Biochemist: A helical tyrosine, flanked by hydrophobic side chains, marks this site on bovine MICOS complex subunit MIC19.

The target sequence is: GGTASTRRVTFEADENENITVVKGIRLSENVIDRMKETSPSGPKSQRYSGTYGASVSDEELKRRVAEELALEQAKKESENQKRLKQSKELDAEKAFANEQLTRAILRERISNEEERAKAKHLAKQLEEKDRVIKKQDAFYKEQLARLEERSSEFYKVTTEQYQKAAEEVEAKFKRYEYHPVCADLQAQILQCYRQNTQQTLSCSALASQYMRCVNQAKQSTLEKGG

The starting minibinder, 84 residues long, is: SYFMKMMPKFTRVLEQSGNPEALRKFRRAKRILERSDNPELIEAAQNLIHVLILEELLNGQNPELSRVIRRLKRKFERKIDELQ

Backbone model:
């Protein structure tokens, strides 16, 4: 198995706060290591060099160790400052990129909203025009229906009146069928048409005379009757 | 100008006749006289009006003249159809 080992390793690797606590321990260990280095127990050559000479040599060695420690601390501080600067630069780059992405999303949303508003406005305009056209069409269709109804009524009434009048005239005409009105002019018109097949308008004078003769005969009948 | 003066009388004769077919043909011919500049079409329309009026005035009298008028009526109608 190894399931328990895998869980513990992953869990420990994912928690950087445990590393922070170890950093505090490191601070203590670093101080201890420096104290161990300043101890005169390190180089054997110092203990052989004589007591006072060794003591003066020991003070110079302490001074050199202090300088080296100071340089090492300065180097670590410089590295930490570089890391902090790089981290801040990375955070700034991320913030700038996020800000640009946010602005792009907002611009896109505004542009899409403007497009939708334009489309909605155009759709309303088309609906209003369509409504006006439909009202005009309905008005004209109603007017046509009224005209057709009136025309049908007038045609029906006129046809009925014509049939009645034709029946009355037909009955009277059967009684007068043997008395042609203005027969001499009828004969003249017939002969004019037969002689002037291509110039029938030349017979207009006879047609006018016949019309007058028919009207005079009608007037004479009315005067006797009345 | 003759036809313009006589047109109201022609219209009344055909309206009082109660013959819707004759009135329809008269109105077609009248429209031709009002709108056309073609002398042949105008002449055919004038002839048609005259024979329509004579047909109504004859009122079935004189069968021989009535046959001639019906033949002329068809002739002028065909001529109008050809020219339109």
């Amino acid at each position: 198995g190894g399931t328990a080992s895998t869980r513990r390793v992953t869990f420990e690797a994912d928690e950087n706060e445990n590393i922070t606590v170890v950093k505090g321990i490191r601070l203590s260990e670093n101080v201890i290591d420096r104290m161990k280095e300043t101890s005169p127990s390190g180089p054997k050559s110092q203990r052989y060099s004589g007591t006072y000479g060794a003591s003066v040599s020991d003070e110079e060695l302490k001074r050199r160790v202090a300088e080296e420690l100071a340089l090492e601390q300065a180097k670590k501080e410089s590295e930490n400052q570089k890391r902090l600067k790089q981290s801040k630069e990375l955070d700034a780059e991320k913030a700038f990129a996020n800000e640009q992405l946010t602005r792009a999303i907002l611009r896109e949303r505004i542009s899409n909203e403007e497009e939708r508003a334009k489309a909605k406005h155009l759709a309303k305009q088309l609906e209003e025009k369509d409504r006006v056209i439909k009202k005009q069409d309905a008005f004209y269709k109603e007017q046509l229906a009224r005209l057709e109804e009136r025309s049908s009524e007038f045609y029906k009434v006129t046809t009925e009146q014509y049939q009645k009048a034709a029946e009355e005239v037909e009955a009277k005409f059967k009684r007068y069928e043997y008395h042609p009105v203005c027969a001499d002019l009828q004969a003249q018109i017939l002969q004019c048409y037969r002689q002037n097949t291509q110039q029938t308008l030349s017979c207009s004078a006879l047609a006018s005379q016949y019309m007058r003769c028919v009207n005079q005969a009608k007037q004479s009948t009315l005067e006797k009757g009345g | 100008s003759y036809f313009m003066k006589m047109m109201p009388k022609f219209t009344r004769v055909l309206e009082q006749s109660g013959n819707p077919e004759a009135l329809r043909k008269f109105r077609r011919a009248k429209r031709i006289l009002e709108r056309s500049d073609n002398p042949e079409l105008i002449e055919a329309a004038q002839n048609l009006i005259h024979v329509l009026i004579l047909e109504e005035l004859l009122n079935g009298q004189n069968p021989e003249l009535s046959r001639v008028i019906r033949r002329l009526k068809r002739k002028f109608e065909r001529k109008i159809d050809e020219l339109q």

How do they meet?

Structural biologist: Mainly through binder helices 3 and 4 and the loop between them, which lie across that tyrosine, Y193, and its neighbors. Every structure and binding outcome here is a prediction, with no measurement behind it.

Biochemist: What does the first round, Q61->E in the binder, do?

Structural biologist: It is expected to hurt. This loop glutamine hydrogen-bonds to target Q186 and the backbone of V181, whereas the glutamate variant has no reliable placement. Exchanging a hydrogen-bond donor for a negative charge may be the cause.

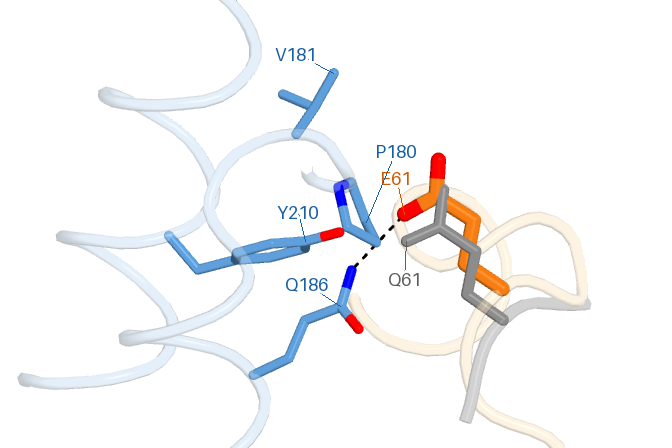
Q61->E is overlaid near target P180, V181, Q186 and Y210, with the old side chain gray, the new one orange and target residues blue. Dashes in these pictures mark polar contacts in a single prediction; only those that persist from model to model count as bonds in the text.

Biochemist: And N47->V, in helix 3?

Structural biologist: Little change is expected. Valine gives up the hydrogen bond to target T200 but rests against both T200 and L201, which may compensate. N47 stays.

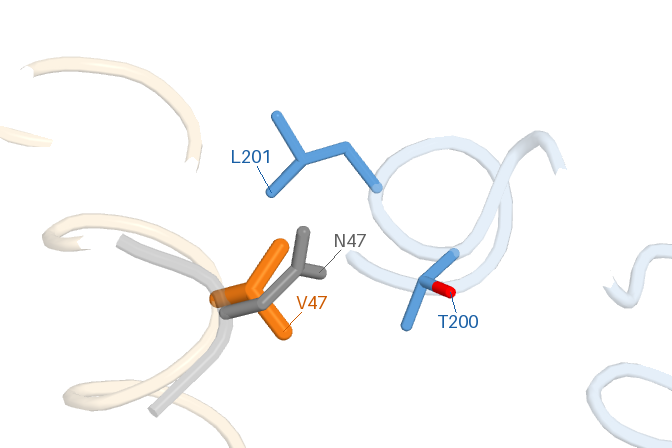
N47->V is shown beside target T200 and L201.

Biochemist: What about L54->Y, further along that helix?

Structural biologist: That is expected to hurt badly. Leucine nestles among target I189, Y193 and A207, and with tyrosine no convincing complex emerges. The space is probably too tight for the ring.

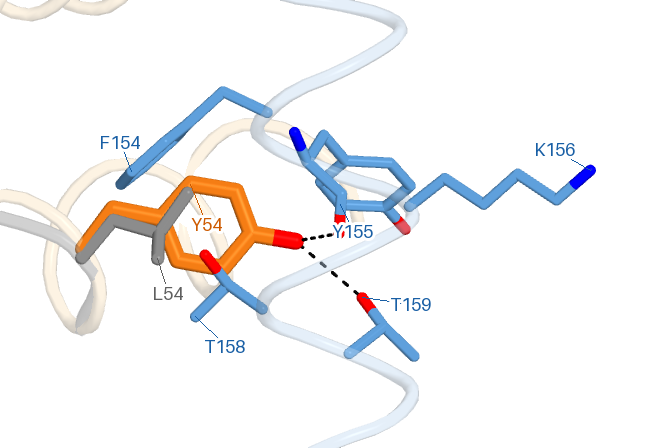
L54->Y is overlaid near target F154, Y155, K156, T158 and T159.

Biochemist: How does Q61->T fare?

Structural biologist: Threonine is expected to hurt. It keeps the hydrogen bond to target Q186 but loses the one to the V181 backbone, perhaps because it is shorter. Helix 3 also loses contacts with target T200, L201 and S204.

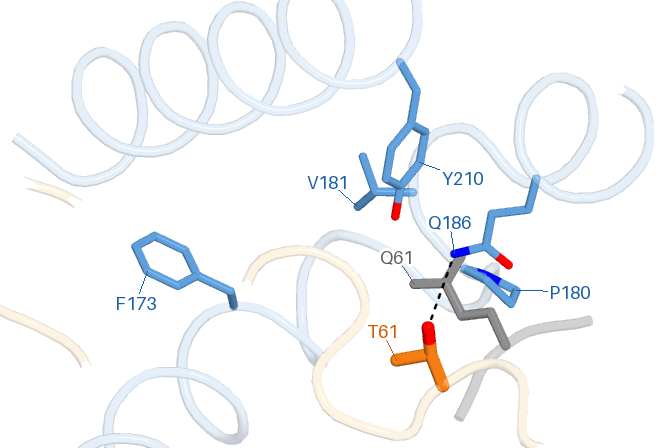
Q61->T appears with target F173, P180, V181, Q186 and Y210.

Biochemist: And N19->D?

Structural biologist: It looks neutral. Neither side chain at this loop position touches the target consistently. Binder R12 and Q16 gain contacts with the target's terminal glycines, without evident benefit.

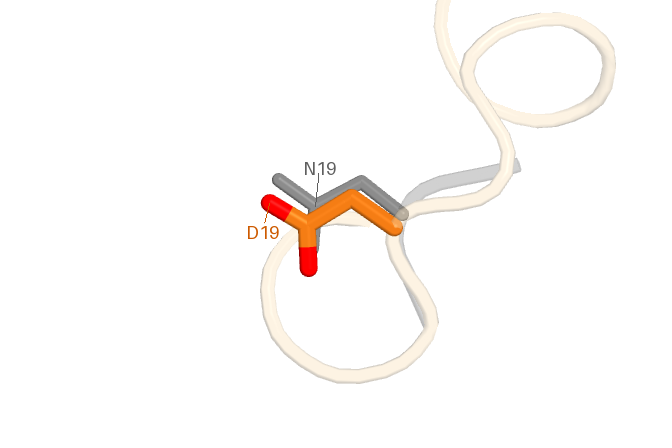
N19->D is overlaid, with no target residue near enough to draw.

Biochemist: What happens with L72->I, in helix 4?

Structural biologist: Predicted binding stays about the same. Both isomers lie against target Y193 and T200, although the binder shifts and trades some contacts elsewhere.

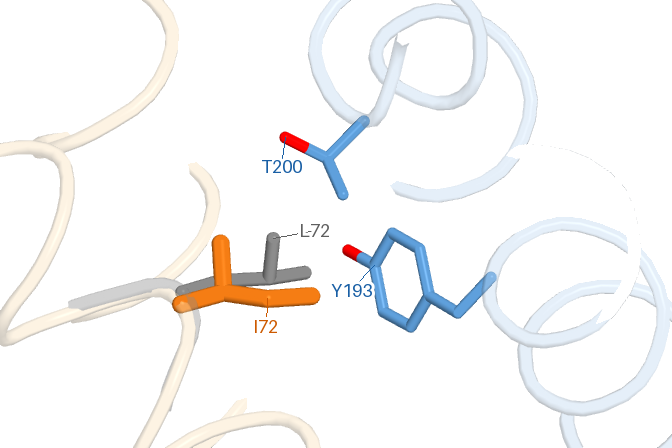
L72->I is overlaid beside target Y193 and T200.

Biochemist: And the same exchange in helix 3, L57->I?

Structural biologist: No real difference is expected. Isoleucine keeps target Y210 and M211 and adds V214, while other contacts come and go. The starting design remains the running best.

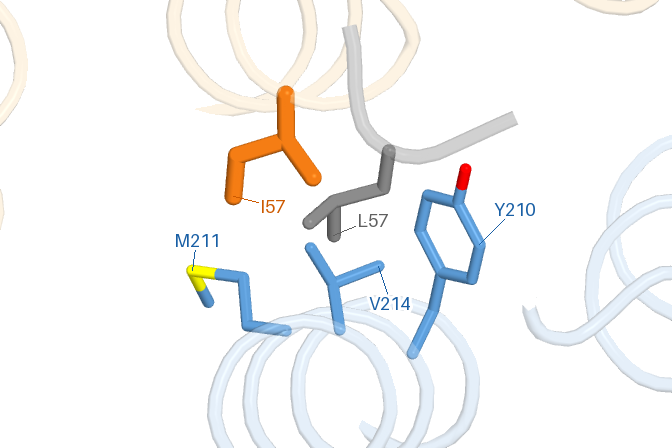
L57->I is shown with target Y210, M211 and V214.

Biochemist: What does L65->W do?

Structural biologist: This mutation is expected to hurt severely. The helix 4 leucine fits against target Q186, I189 and L190, while the tryptophan variant cannot be placed with confidence. Its bulk likely spoils a close fit.

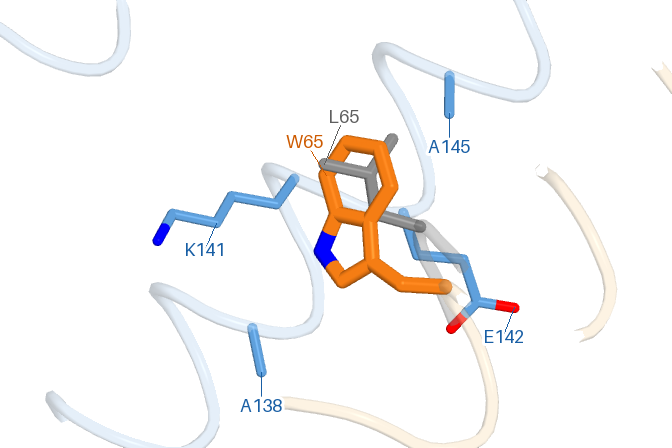
L65->W is overlaid near target A138, K141, E142 and A145.

Biochemist: How about E43->V?

Structural biologist: It is expected neither to help nor to hurt. The helix 3 glutamate only grazes target Q198 and L201. Valine settles against L201, but binder L65 loses touch with target I189, and E43 is retained.

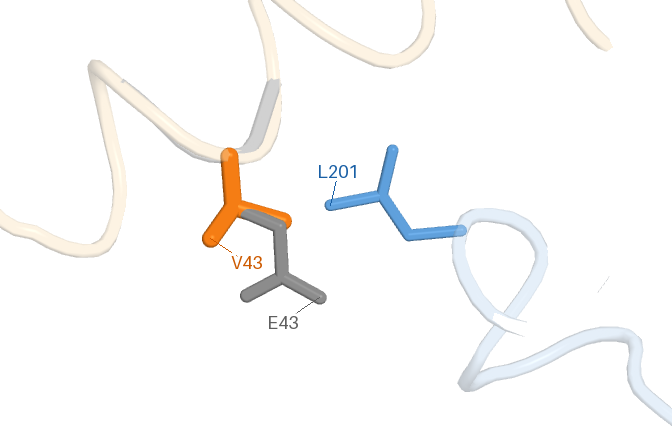
E43->V is overlaid next to target L201.

Biochemist: Back in the loop, what about Q61->L?

Structural biologist: Leucine is expected to hurt a great deal, leaving no dependable binding arrangement. Its side chain cannot make glutamine's hydrogen bonds to target V181 and Q186, which plausibly hold this loop in place.

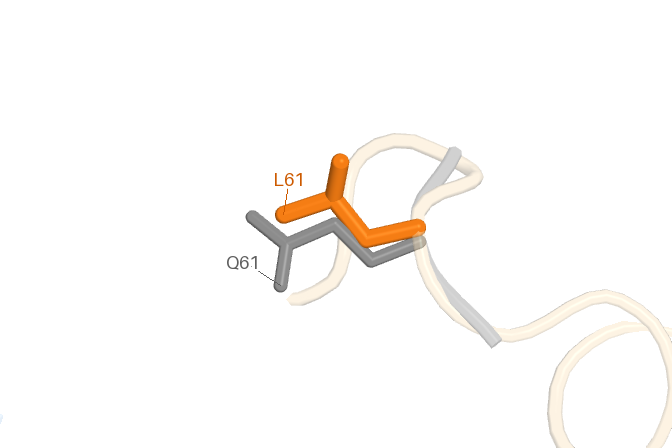
Q61->L is overlaid, with no target residue within drawing range.

Biochemist: And L54->V?

Structural biologist: This is expected to help, and it becomes the running best. Of leucine's target partners, I189, Y193 and A207, valine keeps only Y193, but binder I69 now reaches that tyrosine too. Given the result with tyrosine at 54, a smaller side chain may let the helices seat more comfortably.

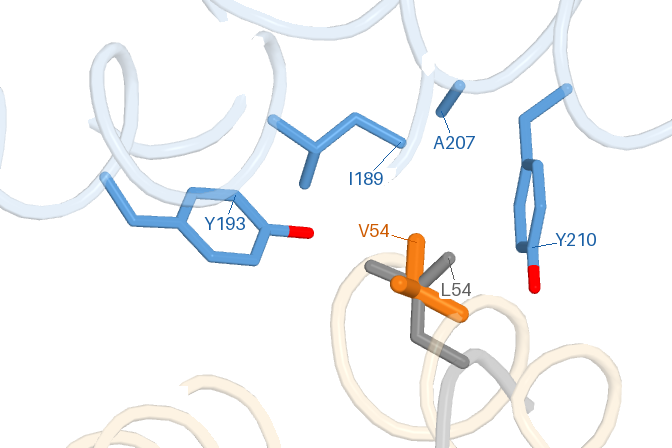
L54->V appears among target I189, Y193, A207 and Y210.

Biochemist: On that background, what does L65->D do?

Structural biologist: It is expected to hurt sharply. Leucine here contacts target Q186, I189, L190 and Y193, and aspartate yields no trustworthy complex. Burying a charge on this greasy patch is probably costly, so both size and chemistry seem to matter at 65.

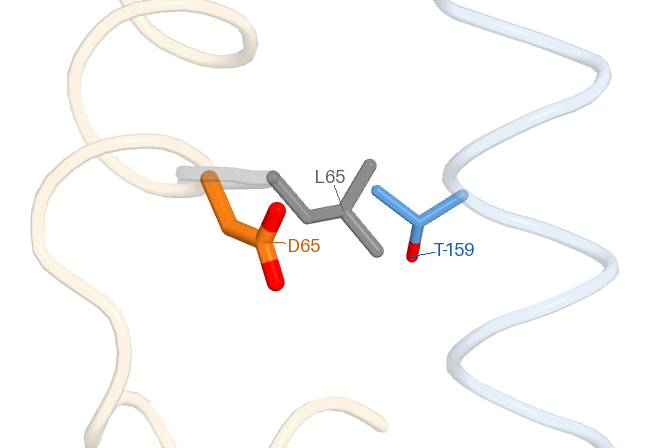
L65->D is overlaid near target T159.

Biochemist: What about H50->L, in helix 3?

Structural biologist: The prediction is essentially unchanged, so H50 stays. Histidine hydrogen-bonds to target Y193 and the T200 backbone, and lies against those residues, L201 and S204. Leucine retains only L201 and S204. The contacts don't explain why that loss is tolerated.

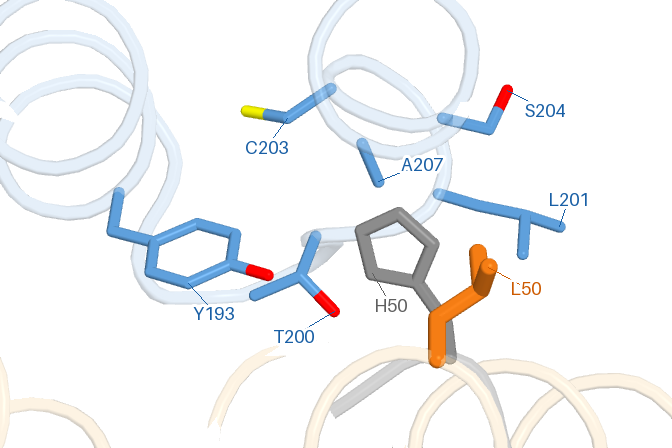
H50->L is shown with target Y193, T200, L201, C203, S204 and A207.

Biochemist: And Q61->I?

Structural biologist: Isoleucine is expected to hurt greatly. In the running best, glutamine hydrogen-bonds to target Q186; after the mutation, the binder's position is uncertain. Both hydrophobic replacements suffer more than the polar ones, suggesting a need for hydrogen bonding.

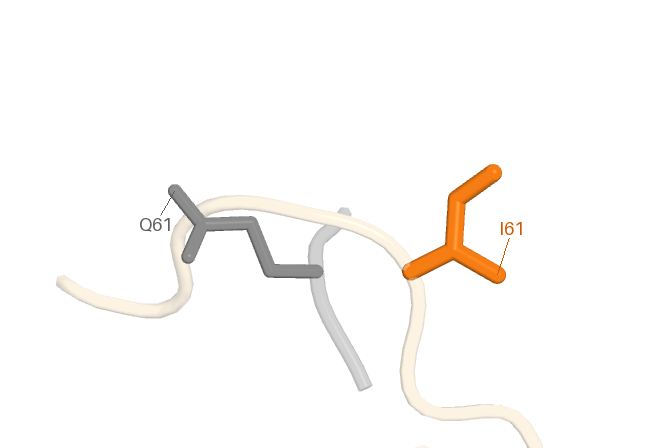
Q61->I is overlaid, with no target residue close enough to show.

Biochemist: How does the round with V51->L go?

Structural biologist: It is expected to help, and joins V54 in the running best. In helix 3, valine touches target T200, whereas leucine reaches Y193. Better coverage of that ring may outweigh the lost contact between binder F76 and target T200.

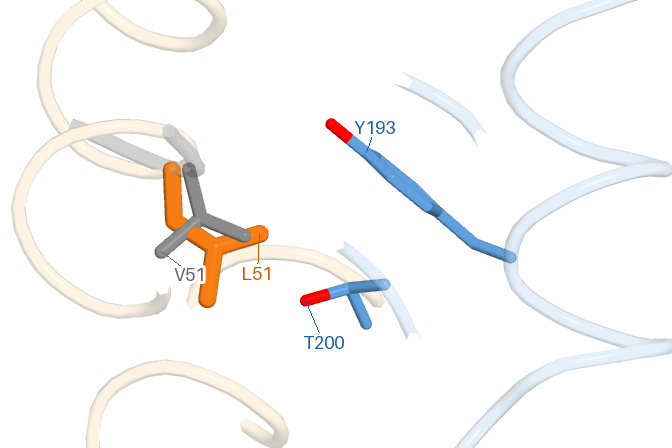
V51->L appears beside target Y193 and T200.

Biochemist: And K75->Q, in helix 4?

Structural biologist: No appreciable effect is expected. Lysine hydrogen-bonds to the backbone of target T197, while glutamine merely brushes T197 and Q198. That bond seems dispensable, or is offset elsewhere. K75 stays.

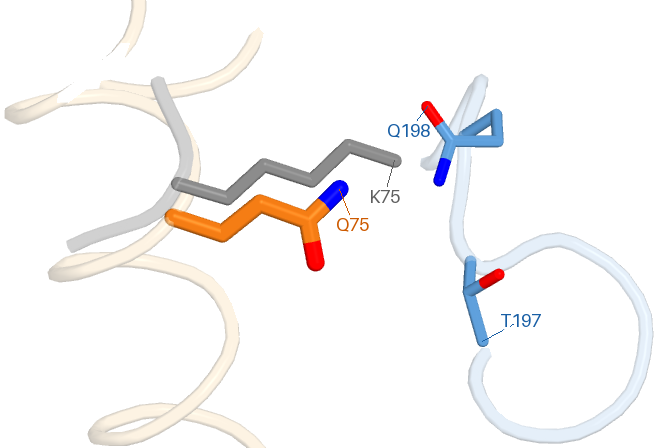
K75->Q is shown near target T197 and Q198.

Biochemist: What about L57->F?

Structural biologist: It is expected to help slightly, and is carried forward. Phenylalanine covers target Y210, M211 and V214, as leucine does in the running best, though without leucine's backbone hydrogen bond to Y210. Binder I53 also gains contact with target M211. Since that happens with the neutral L57->I too, the broader ring is a likelier explanation.

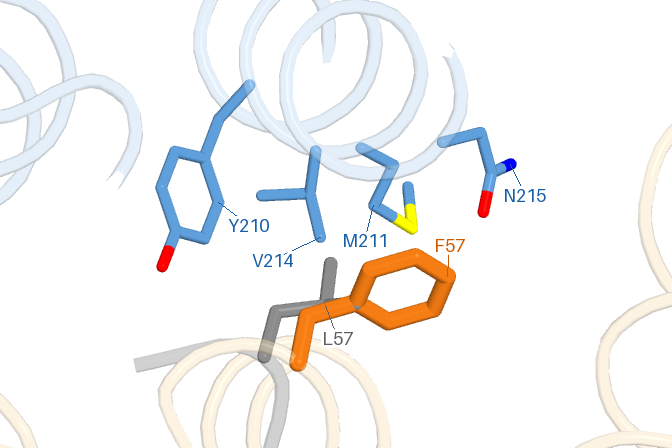
L57->F appears with target Y210, M211, V214 and N215.

Biochemist: Which design is best overall?

Structural biologist: V51->L/L54->V/L57->F, which is predicted to bind far better than the start, with moderate confidence in its modelled interface.

Its sequence is: SYFMKMMPKFTRVLEQSGNPEALRKFRRAKRILERSDNPELIEAAQNLIHLLIVEEFLNGQNPELSRVIRRLKRKFERKIDELQ

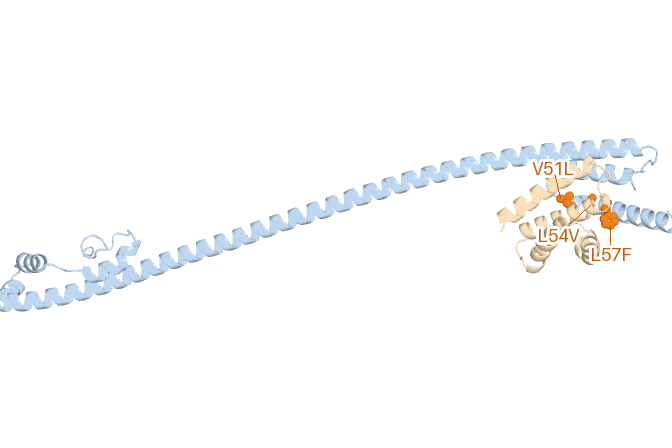
The whole final complex shows the target in pale blue and the binder in pale orange, with V51->L/L54->V/L57->F as orange spheres.

Biochemist: So what does this target want from a binder?

Structural biologist: The predictions favor carefully sized hydrophobic side chains around target Y193: leucine at binder position 51, the smaller valine at 54, and leucine at 65, which also covers target I189 and L190. Binder V68, I69 and L72 complete that cluster. Over target Y210, M211 and V214, phenylalanine at binder position 57 has a slight edge.

In the loop, they favor glutamine at binder position 61, able to hydrogen-bond to target Q186 and the V181 backbone. Binder positions 19, 43, 47, 50, 72 and 75 each tolerate the replacement tried, without gain. The things to avoid are a bulky ring at 54 or 65, a negative charge at 65, and replacing Q61, above all with a hydrophobic side chain.